Target, a CBM-cenC domain-containing protein from Aspergillus: MSTSGCNILSNPSFETGSLSPWFTTASDVARVTTATPAYTGTYSLDLTTAIDNSPNSFSQTLSNLNRSTTYDFSMQVKPSVSGAEFCHIAAYLGLNTTSDSIATADLEPSDQWTAVTGLFTASRSADVLTISAACTSPDNSYTWQVYFDEIVVQRSGCSD

Starting design, an 84-residue minibinder: NNNAGLSPEERAERKQDRDDLMEVQQEYFAQLLPAYEGAVAKDQALGTKTSPASQAHRKANVAYLADPLSQVKQAMKEIAAENN

The site is made mostly of loops, with a few strand residues. In one part, the target's R67, R124 and S125 meet acidic side chains on the binder's first helix. That helix continues across target A126 and D127 to F23, L95 and T25, while the second helix lies against target L19, S27 and D28.

All structures and effects on binding here are computed, and none has been measured. Each design is compared with the template, the best design up to that point.

Problem: Binder D20 sits in the first helix, facing target R67. What does D20->T do?

Solution: The replacement is predicted to be deleterious. Aspartate forms a salt bridge with target R67, rests against R124 and hydrogen bonds to both the backbone and side chain of S125. Threonine is uncharged and probably cannot sustain this network, and the binder has no reliable placement.

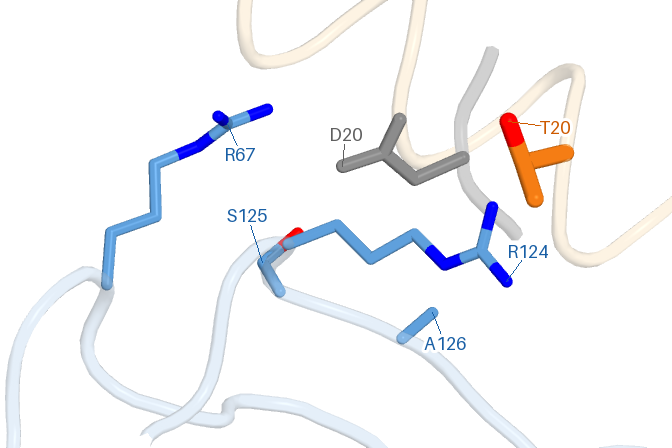
D20->T near target R67, R124 and S125, with the old side chain gray, the new one orange and target residues blue. These views use one predicted model apiece and draw its polar contacts as dashes; the description keeps to bonds found in a majority of the models.

Problem: Leucine is closer to aspartate in shape. How does D20->L fare?

Solution: It too is predicted to be deleterious, and the starting design remains the template. The binding pose is again uncertain. Leucine can form neither the salt bridge nor the hydrogen bonds, which suggests that shape alone is not enough here.

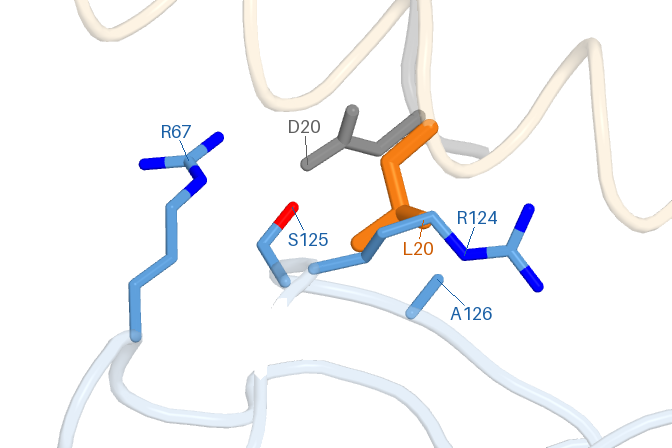
D20->L laid onto the earlier pose, beside target R67, R124 and S125.

Problem: Farther along the first helix, what follows from Q31->Y?

Solution: This is predicted to be strongly beneficial, and the design becomes the template. Tyrosine keeps glutamine's packing against target T25 and L95 and adds a hydrogen bond to T25. Its broad, rigid ring plausibly covers these loop residues better. Elsewhere, binder Y64 gains contact with target T24 and T25, although binder H57 loses its hydrogen bond to target D28 and binder E27 nears the like-charged target D127.

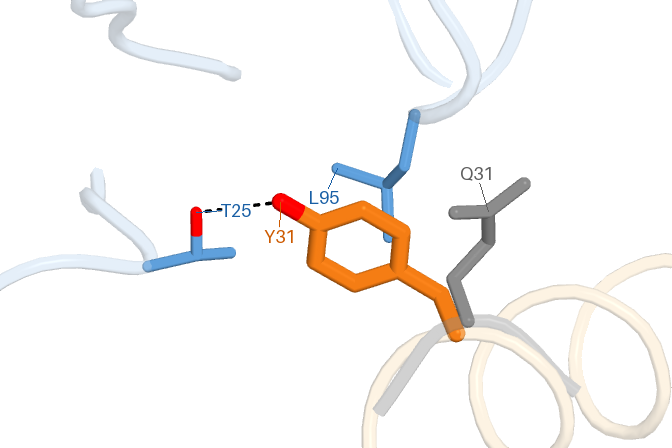
Q31->Y with target T25 and L95, the old binder laid onto the new pose.

Problem: In the second helix, H57->K introduces a flexible, positive side chain. Does it matter?

Solution: The effect is predicted to be neutral, so the template keeps histidine. Neither side chain holds a steady contact with the target in this setting, so there is apparently little to gain or lose.

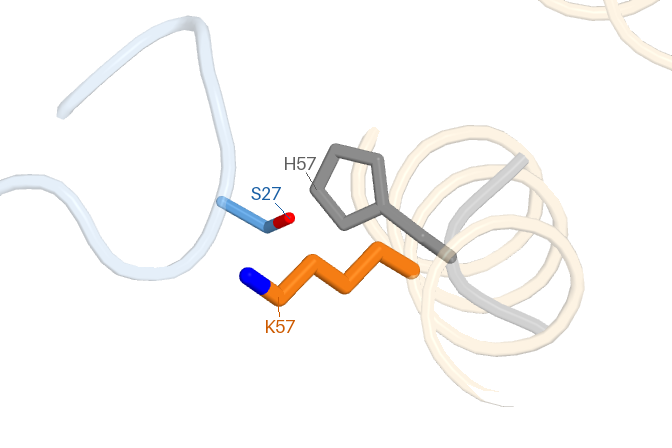
H57->K beside target S27.

Problem: What happens when L65->Y puts an aromatic ring two turns farther along that helix?

Solution: The ring is predicted to be strongly deleterious and is not kept. Leucine only grazes target T25, whereas tyrosine lies against target F23 and the binder shifts. Binder L32 gains contact with target T25, but binder Y31 and Y64 lose their hydrogen bonds to target T25 and T24, respectively. The extra bulk seems to make one contact by disturbing others.

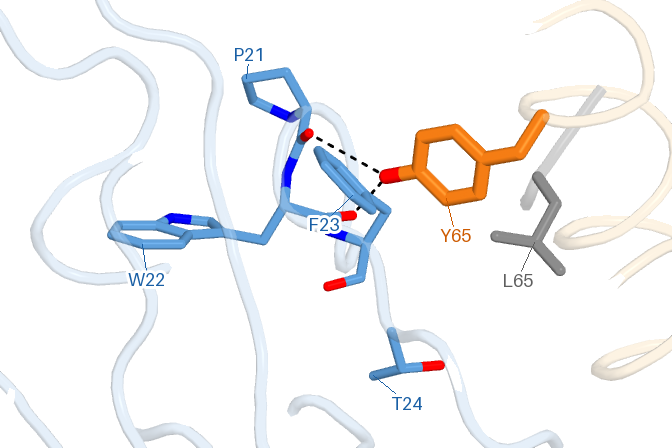
L65->Y with target P21, W22, F23 and T24, the old binder laid onto the new pose.

Problem: Another turn along, what is the effect of P68->L?

Solution: Leucine is predicted to be beneficial and joins the template. Proline has no steady target contact, while leucine brushes target T24 and T25. Binder L32 now meets target T25, and binder Y31 gains target N96 while losing its hydrogen bond to T25. The leucine's own contact is so light that some benefit may come from a more regular helix, since proline lacks the backbone NH used in helical hydrogen bonding.

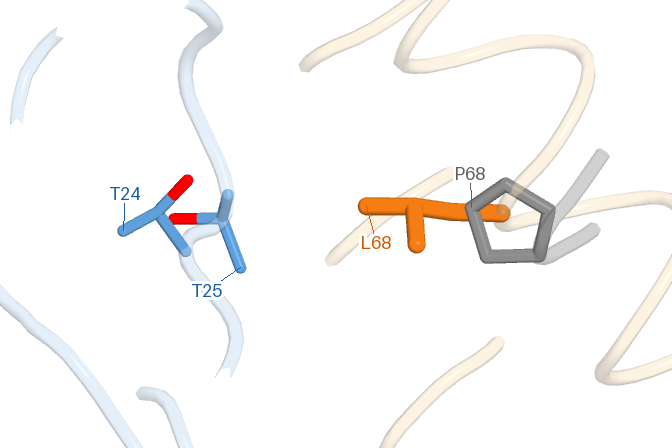
P68->L beside target T24 and T25.

Problem: E27->Y exchanges an acid in the first helix for an aromatic residue. What results?

Solution: The exchange is predicted to be strongly deleterious, so glutamate stays. It forms a salt bridge with target R124, despite lying near the negative D127, whereas tyrosine merely skims target L95. The binder moves, separating its Y31 from target N96 and loosening its Y64 from target T24 and T25. The salt bridge appears to be worth more than the nearby repulsion costs.

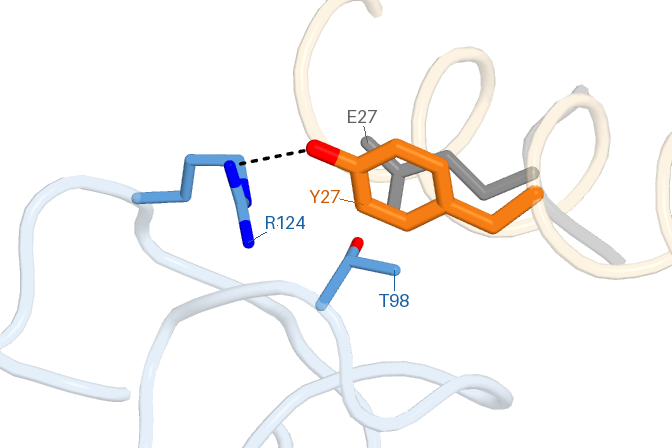
E27->Y with target T98 and R124.

Problem: How does the template respond to a small amide at binder position 31, Y31->N?

Solution: The replacement is predicted to be deleterious and is set aside. Tyrosine contacts target T25, L95 and N96, while asparagine reaches only L95. The reduced coverage is a likely cause in this template.

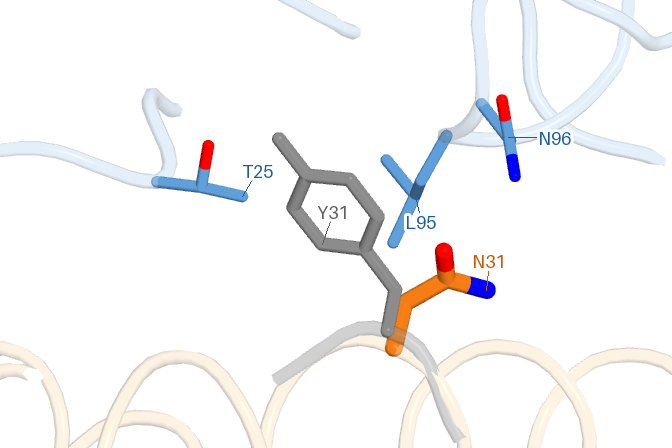
Y31->N with target T25, L95 and N96.

Problem: L21->R places a positive charge next to binder D20. What does that do?

Solution: Arginine is predicted to be beneficial and is carried forward. Both side chains make only glancing contact with target A126, so the contacts do not explain the gain.

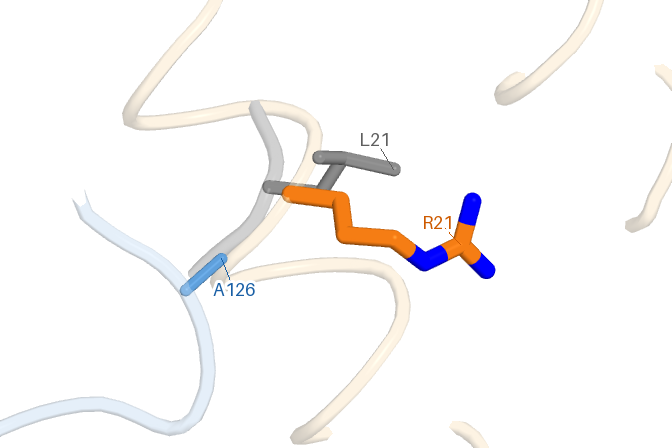
L21->R beside target A126.

Problem: What if binder position 31 carries a negative charge, as in Y31->E?

Solution: This is predicted to be strongly deleterious, and the template is unchanged. With tyrosine against target T25 and L95 the binder has a defined pose, but with glutamate it cannot be placed reliably. A carboxylate is costly to take out of water and probably suits this uncharged patch poorly.

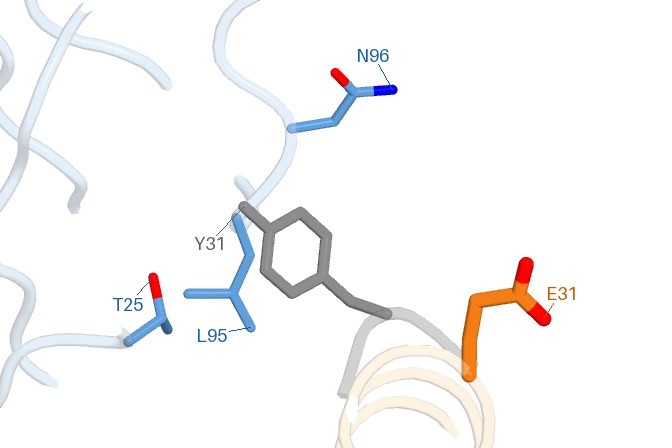
Y31->E laid onto the earlier pose, with target T25, L95 and N96.

Problem: Back at binder position 20, how does the much larger side chain of D20->Y behave?

Solution: It is predicted to be strongly deleterious, so aspartate remains. The network with target R67, R124 and S125 gives way to an uncertain pose. Like threonine and leucine, tyrosine removes the charge, and its bulk may also crowd the site.

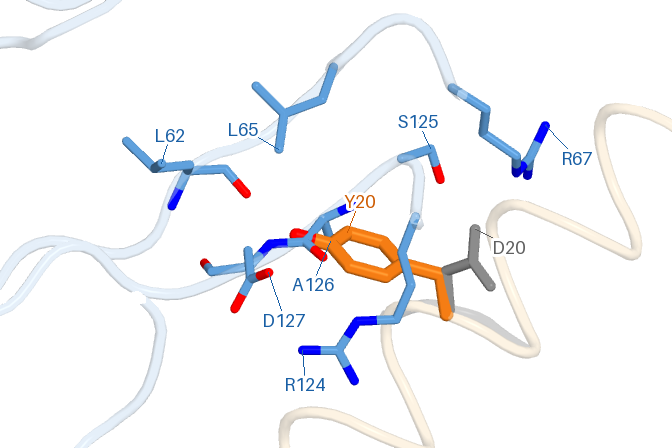
D20->Y laid onto the earlier pose, among target residues including R67, R124 and S125.

Problem: Y31->S keeps a hydroxyl group and removes the ring. What is the outcome?

Solution: Serine is predicted to be strongly deleterious and is not adopted. No dependable pose emerges. Serine is presumably too short to span target T25 and L95 as tyrosine does.

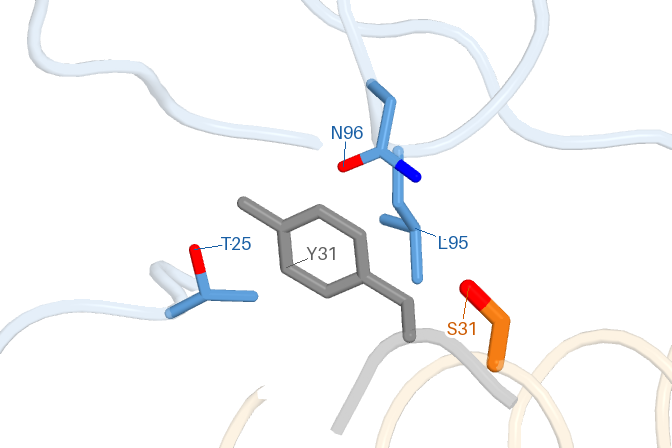
Y31->S with target T25, L95 and N96.

Problem: One turn earlier in the first helix is another tyrosine. What comes of Y28->L?

Solution: The replacement is predicted to be beneficial, giving a new template. Leucine retains the packing against target F23, L95 and V128 and gives up a hydrogen bond to T61, which suggests that nonpolar fit matters most here. Binder A35 gains contact with target T25, and binder H57 packs against and hydrogen bonds to target D28. Meanwhile binder L32 loses its packing with target T25, and binder Y64 with T24 and T25. These rearrangements may also contribute.

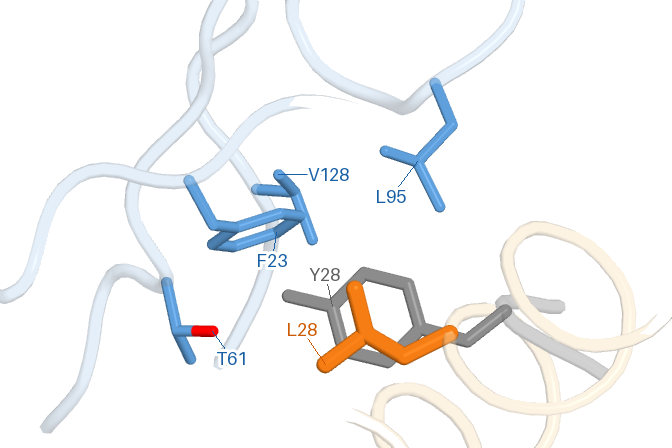
Y28->L with target F23, T61, L95 and V128.

Problem: With R21 and L28 now in the binder, what does Y31->N do?

Solution: This time it is predicted to be neutral, and the template keeps tyrosine. Asparagine again holds target L95 and loses T25. Binder L32 and Y64 pick up packing with target T25 and T24, respectively, while binder A35 and H57 lose their contacts. The new packing may compensate for the missing ring, so the cost of a replacement can depend on the rest of the binder.

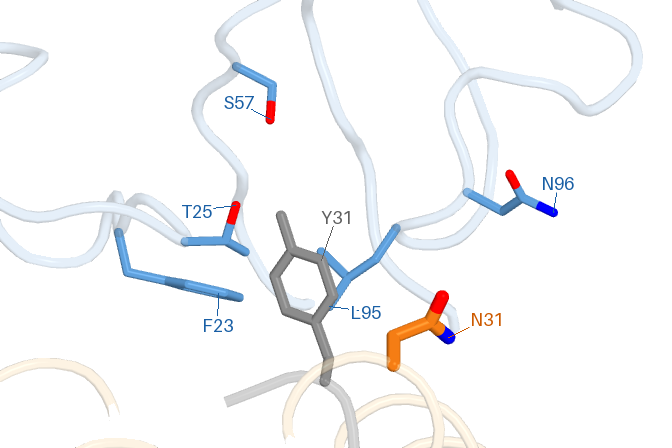
Y31->N among target residues including F23, T25, L95 and N96.

Problem: The second helix has a tyrosine of its own. How does Y64->S fare?

Solution: The change is predicted to be deleterious and is not kept. Tyrosine hydrogen bonds to the backbone of target T24 and lies along A26 and S27, whereas serine scarcely reaches T24. Binder R21 settles against target A126, but binder L28 leaves target F23, binder A35 leaves target T25, and binder H57 loses its hydrogen bond. The long aromatic side chain probably helps seat both helices on this loop.

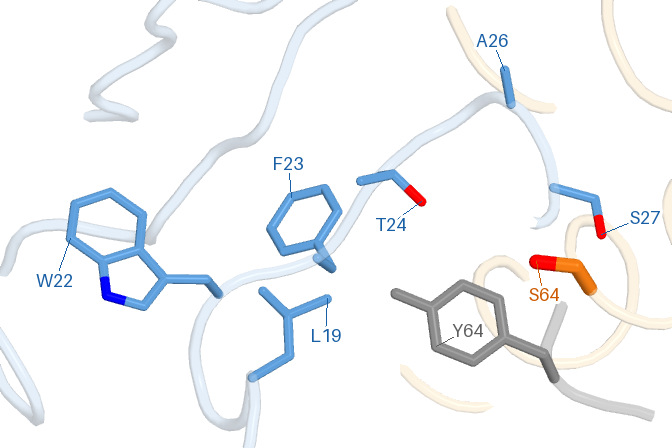
Y64->S among target residues including T24, A26 and S27.

Problem: V24->A removes two methyl groups from the first helix. With what effect?

Solution: Alanine is predicted to be deleterious, so valine stays. Valine covers the target's strand residues A126 and D127, and alanine only A126. Binder D20, R21 and L32 gain some packing, while binder A35 and H57 lose their contacts. Valine seems to fill a space that these adjustments do not make up for.

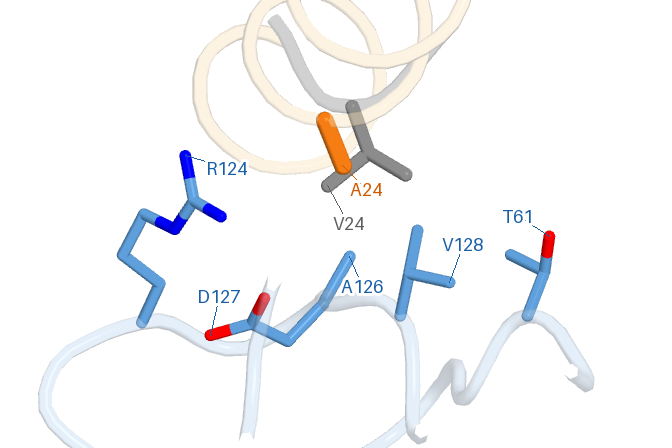
V24->A among target residues including A126, D127 and V128.

Problem: A35->Y enlarges a small side chain on the first helix. What follows?

Solution: The larger residue is predicted to be neutral, and the template keeps alanine. Both rest against target T25, and the ring finds no additional partner, which may be why its size makes little difference.

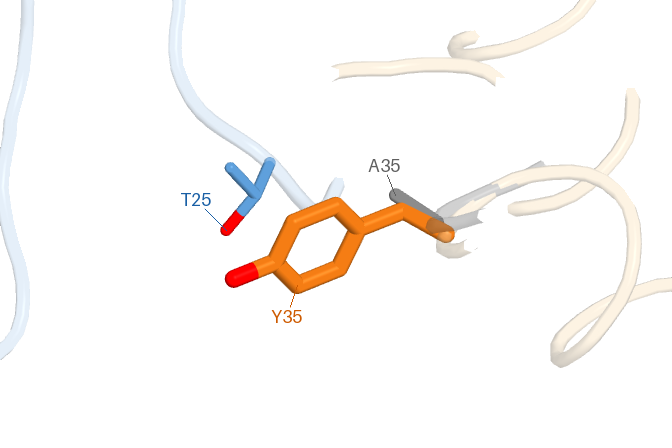
A35->Y beside target T25.

The best design overall carries L21->R/Y28->L/Q31->Y/P68->L. It is predicted to bind far better than the starting design, and its interface is modelled with confidence.

Its sequence: NNNAGLSPEERAERKQDRDDRMEVQQELFAYLLPAYEGAVAKDQALGTKTSPASQAHRKANVAYLADLLSQVKQAMKEIAAENN

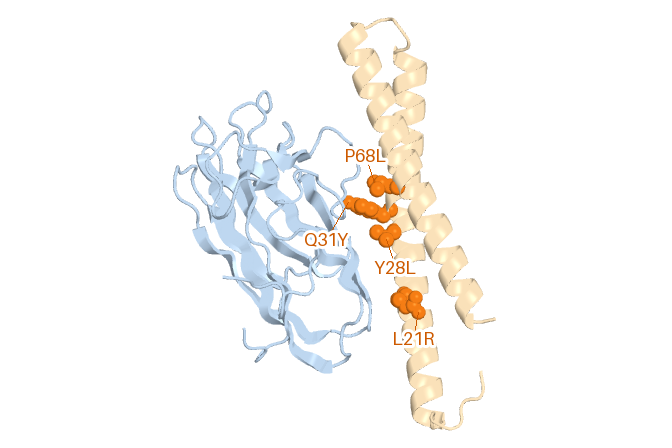
The whole final complex, with the target pale blue, the binder pale orange and side chains that differ from the start as orange spheres.

The predictions favor a binder that meets the target's arginines with acids. Binder D20 pairs with target R67 and hydrogen bonds to S125, and binder E27 pairs with target R124. Binder D17 and E23 add salt bridges, though neither is varied here. Beside these, the predictions favor medium-sized nonpolar residues: valine at binder position 24 against target A126 and D127, and leucine at 28 against target F23, L95 and V128.

Along the target loop from T24 to S27, tyrosine is favored at binder positions 31 and 64, although asparagine does about as well at 31 in the final template. Leucine at binder position 68 and arginine at 21 are also preferred, for less certain reasons, while 35 and 57 each tolerate the one replacement tried. The changes to avoid in the binder, by these predictions, are loss of the acid at 20 or 27, glutamate or serine at 31, a much smaller side chain at 24 or 64, and tyrosine at 65.